# Side-chain edits in a minibinder against a Kangiella L7/L12 domain protein

The target is a Kangiella protein containing a ribosomal protein L7/L12 C-terminal domain, and the binder is a helical minibinder of 89 residues.

Target sequence: MSKETMSEGTHKVVLKGYGDLDKGKYYIEHALAELFGVDDKVAKKLLELSEEEPRTVKKGVDSKTAERYLKALKDTGAKGEVIDTRFDFSSLSLE

Starting binder: QSLASLLAVRRMKMRAKRNVMLLVRNKMSPATIRLVKRQTRRIAQKYTKSELSEVVNFLDEMSENNPELKKAVEAVEVVVIEELVTAPN

A model of the two together, with the target as the first chain:
């Protein structure tokens, strides 16, 4: 019964590249790799790609969960944003 | 790593390579990009984080060895990485 009434969360978290570089890019890459459970090389690639265009790293969560995830993301030194997918106006590739 | 996982990774690598070449053949048209990204996402959702990490390494190597493929590889690779990161444990 509870599964039938459960709605998916309306929020996602996007990565937006390196943020505060006081600790250096390598530190951010490693911290992000640990957060996501991926290799440092993958985290580095994801950070580089997300500087060009935001990349989704968490989806289908409620606002509170999304904000907790965003805090964890920012604590790595990366930039991120919580997006309410009901009002997602992210730009489209027109090139 | 089990034999089944090794074969699965090989299969995914070949599918990813095919999608890269499809993009090249179609000159990175927007319609082809949307198709390739959708197909790659659906396929990637069937693999573990470890398996997808190996696919990413393969795609990185392809791009490094073939600079002319870089844009096509990146279009496929970004989807694999997104699914790797968002996948359940």
């Amino acid at each position: 019964m509870s599964k039938e009434t459960m709605s998916e969360g309306t929020h996602k978290v996007v990565l937006k590249g390196y943020g505060d570089l006081d600790k250096g890019k390598y530190y951010i890459e490693h911290a992000l790799a640990e957060l996501f459970g991926v290799d440092d090389k993958v985290a580095k690639k994801l950070l580089e790609l997300s500087e060009e265009e935001p990349r989704t790293v968490k989806k289908g969560v409620d606002s509170k969960t999304a904000e907790r995830y965003l805090k964890a993301l920012k604590d790595t030194g990366a930039k991120g944003e919580v997006i309410d997918t009901r009002f997602d106006f992210s730009s489209l590739s027109l090139e | 790593q089990s034999l089944a996982s090794l074969l699965a990774v090989r299969r995914m690598k070949m599918r990813a390579k095919r999608n890269v070449m499809l993009l090249v053949r179609n000159k990175m048209s927007p319609a082809t990009i949307r198709l390739v990204k959708r197909q790659t996402r659906r396929i990637a959702q069937k693999y573990t984080k470890s398996e997808l990490s190996e696919v990413v390494n393969f795609l990185d190597e392809m791009s490094e060895n073939n600079p002319e493929l870089k844009k096509a590889v990146e279009a496929v690779e970004v989807v694999v990485i997104e699914e790797l990161v968002t996948a359940p444990n």

The site on the target runs from a helical Phe36, through a loop of Gly37, Val38 and Asp39, into a helix bearing Lys41, Val42, Lys45, Leu46 and Leu49. It also takes in a strand from Arg55 to Lys59. The binder meets this surface mainly with its third and fourth helices. All the structures and binding outcomes here come from computation, and none has been measured. Each step makes one edit to the baseline, meaning the best design up to that point.

Step 1. Binder Ile81, on helix 4, lies against target Val42, Lys45 and Leu46, and the edit is Ile81 to Val. Compared with the baseline, predicted binding is about equivalent, and Ile stays. The valine touches target Leu46 and Leu49, while binder Leu84 picks up target Val42 and binder Thr86 leaves target Val57. A smaller branched hydrocarbon can apparently serve on this patch, with some resettling of the contacts around it.

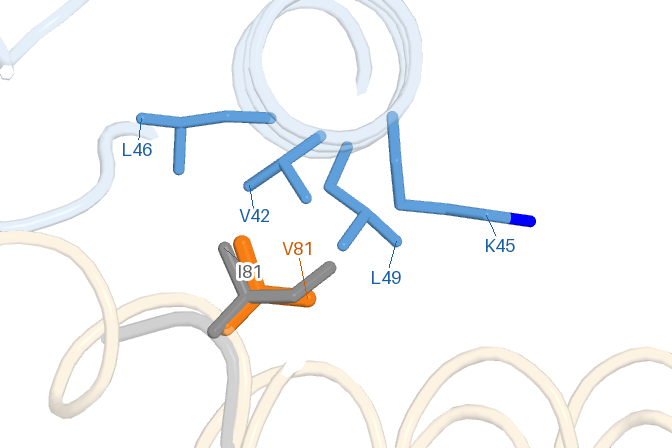
Binder Ile81 to Val, with the old side chain in gray, the new one in orange, and target Val42, Lys45, Leu46 and Leu49 in blue. The close-ups each come from a single predicted structure, whose polar contacts are dashed; a bond that most other predictions lack is treated as absent in the text.

Step 2. On helix 3, binder Asn57 only grazes target Lys41. Upon changing Asn57 to Asp, the complex is predicted to form about as readily, so the baseline is unchanged. The aspartate does make a salt bridge with Lys41. Surface ion pairs often earn little more than it costs to strip water from their charges, which may be the case here.

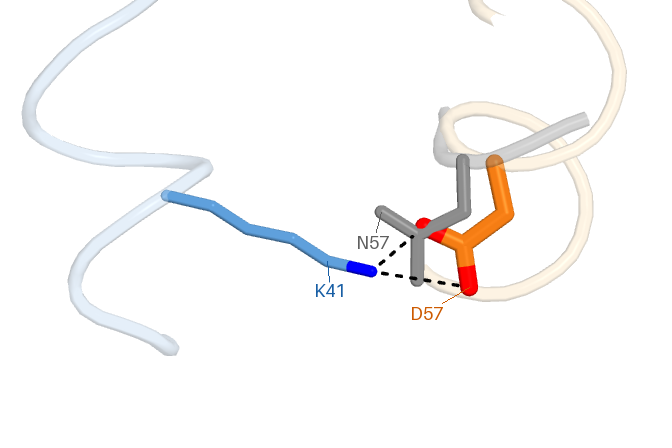
Binder Asn57 to Asp, beside target Lys41.

Step 3. Binder Lys49, also on helix 3, hydrogen-bonds to the backbone of target Phe36. Put simply, Lys49 to Tyr makes the modelled binder stick far less tightly, and the edit is dropped. The variant cannot be placed on the target with confidence, so there are no new contacts to read. One possibility is that a rigid ring fits poorly where a flexible lysine can approach the target's backbone.

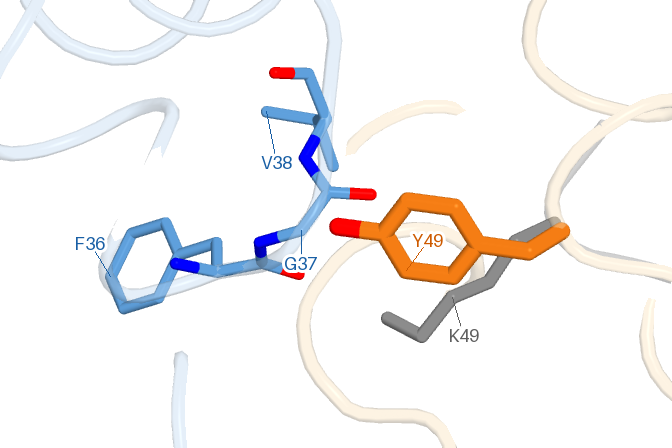
Binder Lys49 to Tyr, overlaid on the baseline pose, with target Phe36, Gly37 and Val38.

Step 4. The binder is altered by Val56 to Ile, at a helix 3 position that just brushes target Val42. Its predicted grip stays much as it was, and Val is retained. The isoleucine finds no consistent partner on the target. Elsewhere, binder Thr86 gains contact with target Thr56, and binder Lys49 loses its hydrogen bond to target Phe36. That this bond can go at no evident cost suggests its loss alone does not explain step 3.

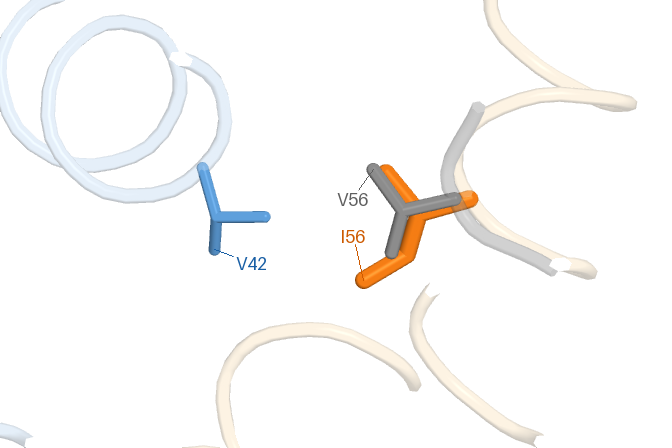
Binder Val56 to Ile, shown with target Val42.

Step 5. Binder Val85, on helix 4, rests on target Phe36 and Val57, and the edit is Val85 to Phe. Against the baseline, computed binding is weaker, and Val stays. No reliable bound arrangement emerges. The valine spans the helical and strand parts of the site, and the space there is probably too tight for a phenyl ring, however well its hydrophobic character matches.

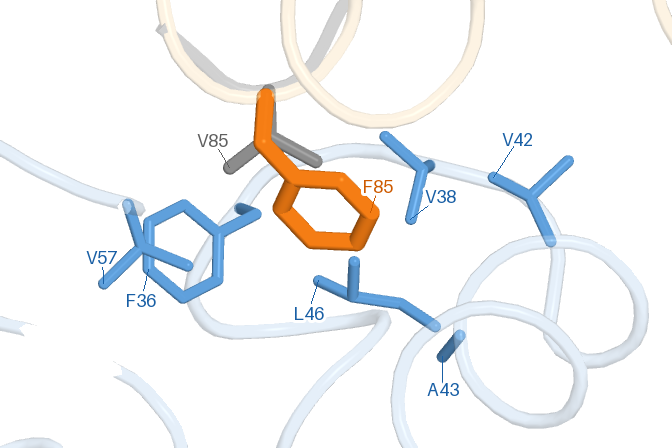
Binder Val85 to Phe, among target Phe36, Val38, Val42, Ala43, Leu46 and Val57.

Step 6. Next along helix 4, binder Thr86 touches target Val57. With Thr86 to Leu, the complex is predicted to form far more readily, and this variant becomes the baseline. The leucine lies along target Val57, Lys58 and Lys59. In addition, binder Asn57 gains a hydrogen bond to target Lys41, and binder Leu84 meets target Val42. A lysine has a long hydrocarbon stem beneath its charge, so this strand offers more nonpolar surface than its sequence suggests. Leucine likely covers that surface better than a short, polar threonine can.

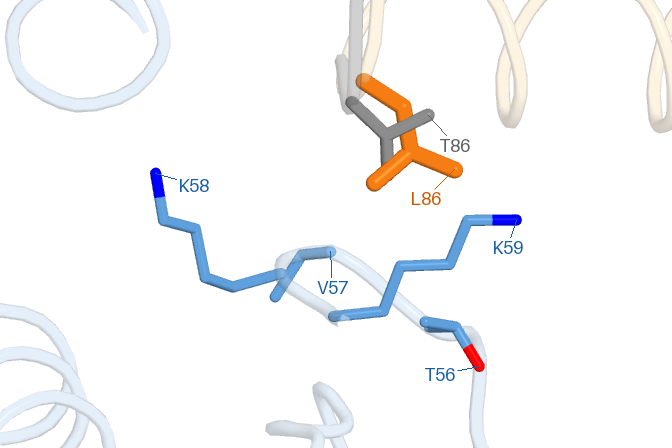
Binder Thr86 to Leu, with target Thr56, Val57, Lys58 and Lys59.

Step 7. In the new baseline, binder Ile81 sits against target Lys45 and Leu46. Ile81 to Gln is expected to make the binder stick much less tightly, and it is not kept. The variant's position on the target is uncertain. The likely trouble is that an amide pressed against hydrocarbon gives up its hydrogen bonds to water and gets none back, a cost that valine did not have to pay.

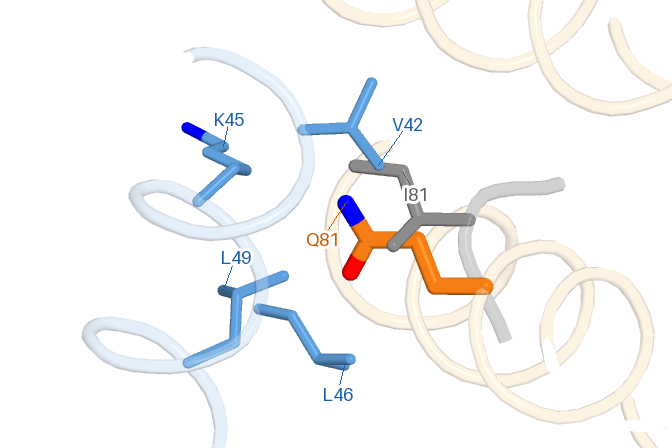
Binder Ile81 to Gln, with target Val42, Lys45, Leu46 and Leu49.

Step 8. Binder Glu77, on helix 4, both lies along target Lys45 and forms a salt bridge with it. The edit Glu77 to Asp shortens the side chain by one carbon. The modelled grip is thereby loosened, and Glu stays. Aspartate keeps the salt bridge but loses the packing, and binder Glu74 now sits near the like charge of target Glu52. Either change could contribute, but the result suggests that reaching along the lysine matters, and that a negative charge is no substitute.

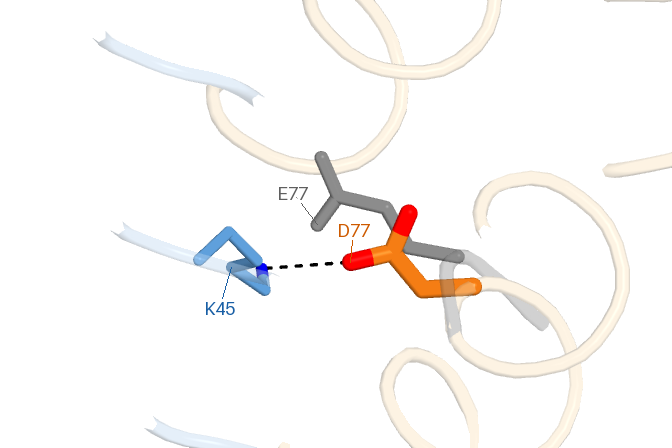
Binder Glu77 to Asp, beside target Lys45.

Step 9. Binder Leu86 covers target Val57, Lys58 and Lys59, and the edit is Leu86 to Phe. Relative to the baseline, predicted binding is stronger, and Phe86 is carried forward. The ring keeps those partners and adds target Thr56, while binder Val56 comes to rest on target Lys45. A broad, flat side chain plausibly suits the extended face of the strand, which seems to offer room that was lacking at binder position 85.

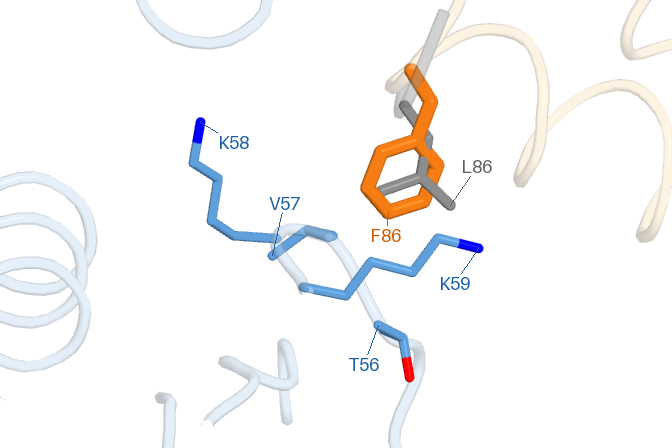
Binder Leu86 to Phe, along target Thr56, Val57, Lys58 and Lys59.

Step 10. Binder Ile81 now contacts target Lys45, Leu46 and Leu49. Upon changing Ile81 to Phe, the complex is computed to form far less readily, so Ile remains. There is no trustworthy bound structure to inspect. Taken with the valine and glutamine variants, this points to a position that selects for shape as well as hydrophobicity, where a ring may hold the binder and target helices apart.

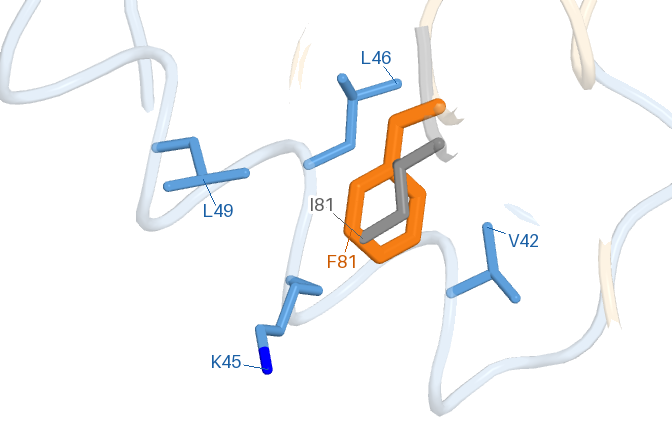
Binder Ile81 to Phe, with target Val42, Lys45, Leu46 and Leu49.

Step 11. Binder Val78, on helix 4, leans on target Leu49. In short, Val78 to Glu is predicted to make the binder stick more tightly, and it joins the baseline. The glutamate still touches Leu49, and it also lies against target Arg55 and forms a salt bridge with it. It probably suits this boundary between nonpolar and charged surface because its stem preserves the valine's contact while its tip pairs with the arginine.

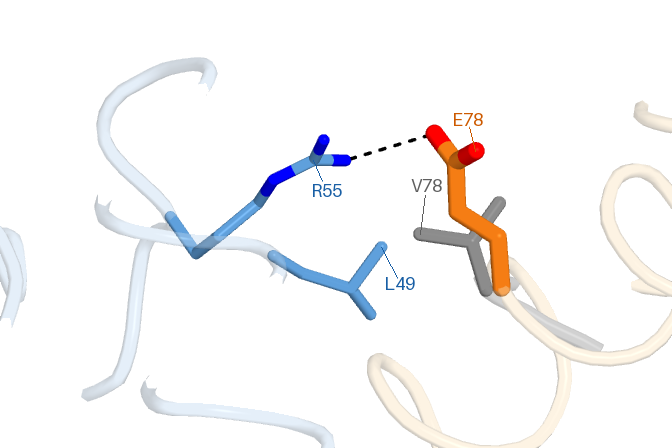
Binder Val78 to Glu, with target Leu49 and Arg55.

Step 12. Binder Asp60, on helix 3, makes salt bridges with target Lys41 and Lys45, and the edit Asp60 to Lys reverses its charge. The predicted grip is greatly loosened, and Asp is retained. The new lysine has only a glancing contact with Lys41. Binder Val56 also comes off target Lys45, and binder Ile81 off target Leu49. Trading attraction for repulsion beside the two target lysines is the likely cause, and the disturbance appears to spread into nearby packing.

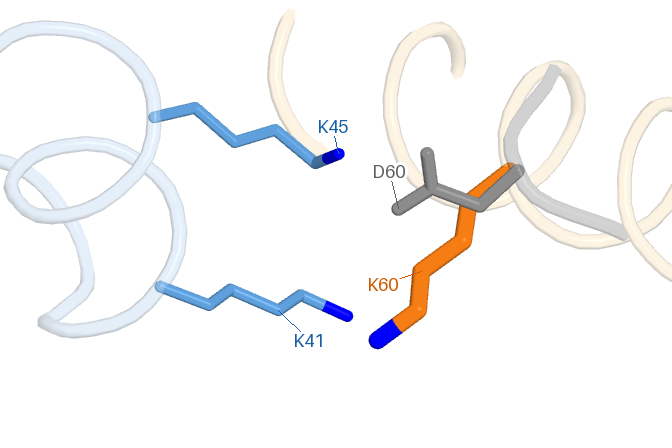
Binder Asp60 to Lys, with target Lys41 and Lys45.

Step 13. Binder Phe86 spans target Thr56 through Lys59, and Phe86 to Leu restores the earlier residue, now in a binder carrying Glu78. Set against the baseline, computed binding is roughly equivalent, so Phe stays. This leucine touches only target Val57 and Lys59. The contacts do not explain why Phe leads in step 9 and ties here, so its advantage over Leu should be treated as uncertain.

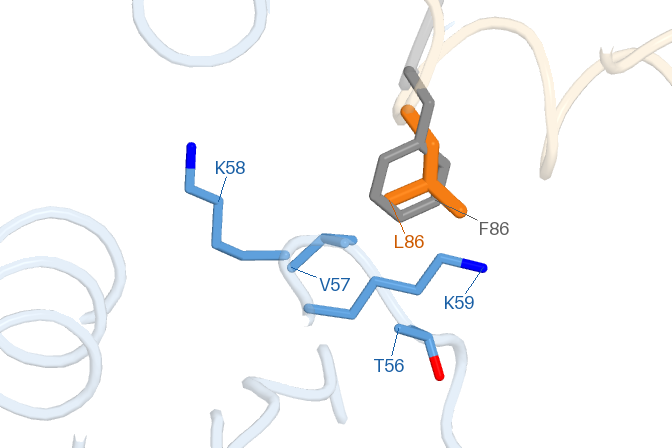
Binder Phe86 to Leu, beside target Thr56, Val57, Lys58 and Lys59.

Step 14. Binder Phe86, still lying across target Thr56 through Lys59, is edited again. With Phe86 to Ser, the complex is expected to form much less readily, and the baseline stands. Serine scarcely reaches target Val57, and binder Glu78 loses its packing against target Arg55. The variants at position 86 support one reading: large hydrophobic side chains cover the strand, while small polar ones leave most of it bare.

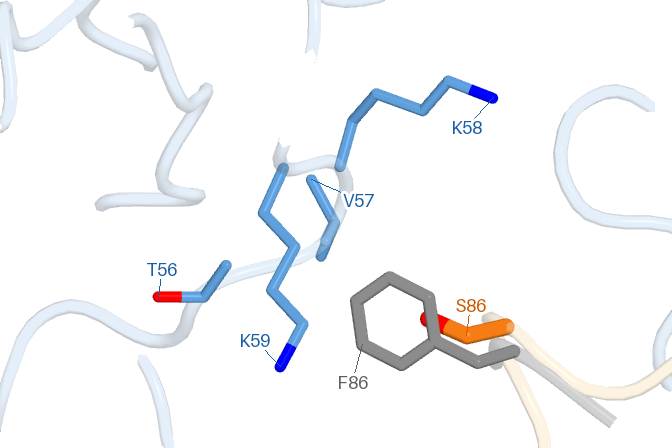
Binder Phe86 to Ser, with target Thr56, Val57, Lys58 and Lys59.

Step 15. Binder Asp60 pairs with target Lys41 and Lys45, and Asp60 to Tyr puts a neutral ring in its place. Put simply, the modelled binder sticks far less tightly, and the edit is discarded. The tyrosine only skims Lys45. Binder Asn57 loses its hydrogen bond to target Lys41, and binder Glu78 and Val85 lose their packing against target Arg55 and Phe36, respectively. Since both a neutral and a positive replacement fare badly, the carboxylate itself probably matters, although both are also larger than aspartate.

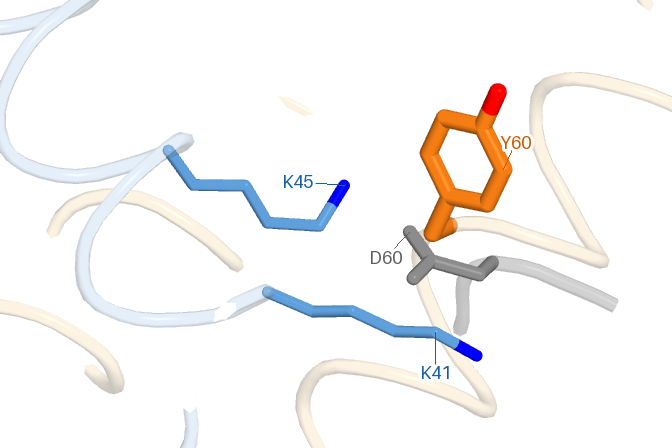
Binder Asp60 to Tyr, beside target Lys41 and Lys45.

Step 16. The binder is altered by Glu77 to Tyr, replacing the glutamate that lies along target Lys45 and pairs with its charge. The predicted grip is left about as it was, and Glu stays. Tyrosine rests on Lys45 without a salt bridge. Binder Ser53 loses a hydrogen bond to target Asp39, and target Lys45 loses both its contact with binder Val56 and its salt bridge with binder Asp60. The ring's packing may offset these losses. Alongside the aspartate variant, this suggests that contact along the lysine counts for more than charge at position 77.

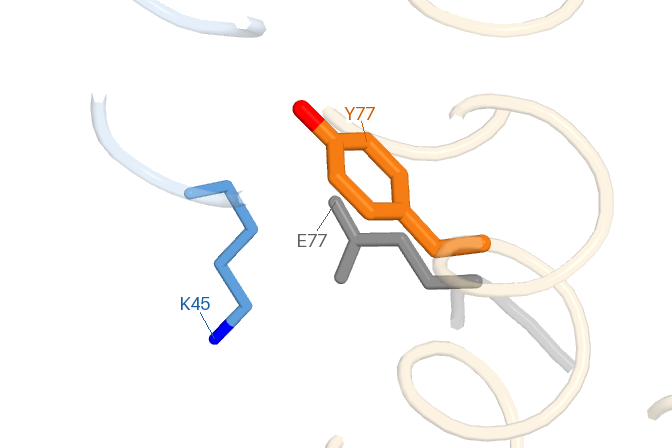
Binder Glu77 to Tyr, with target Lys45.

The best design overall is the baseline set in step 11. It differs from the start by Val78 to Glu and Thr86 to Phe, its predicted binding is far stronger, and its interface is modelled with confidence.

Final binder: QSLASLLAVRRMKMRAKRNVMLLVRNKMSPATIRLVKRQTRRIAQKYTKSELSEVVNFLDEMSENNPELKKAVEAVEEVVIEELVFAPN

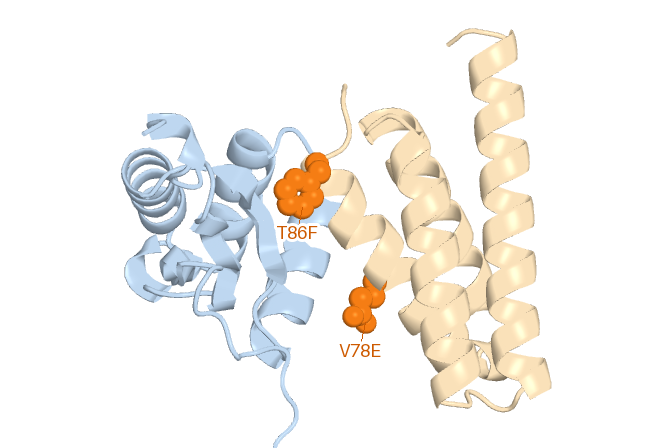
The whole final complex, with the target in pale blue, the binder in pale orange, and the changed binder side chains, Glu78 and Phe86, as orange spheres.

The predictions favor a binder whose helix 4 presents a hydrophobic face sized to each part of the site. Binder position 81 wants a branched aliphatic residue, Ile or Val, against target Leu46 and Leu49, and position 85 does better with compact Val than with Phe against target Phe36 and Val57. Position 86 wants a large hydrophobic residue, Phe or Leu, over the target strand. Binder Leu84 extends this face onto target Val38 and Val42, though it is never varied.

Around that face, the predictions favor side chains that complement the target's basic residues. These are binder Asp60 for target Lys41 and Lys45, binder Glu78 for target Arg55, and a residue at binder position 77 long enough to lie along Lys45, such as Glu or Tyr. Binder Lys49 is best kept, while Ile at 56 and Asp at 57 bring no evident gain. The choices to avoid in the binder, by these predictions, are Tyr at 49, Phe at 81 or 85, a polar amide at 81, a small polar residue at 86, the shorter acid at 77, and a positive or bulky replacement for the acid at 60.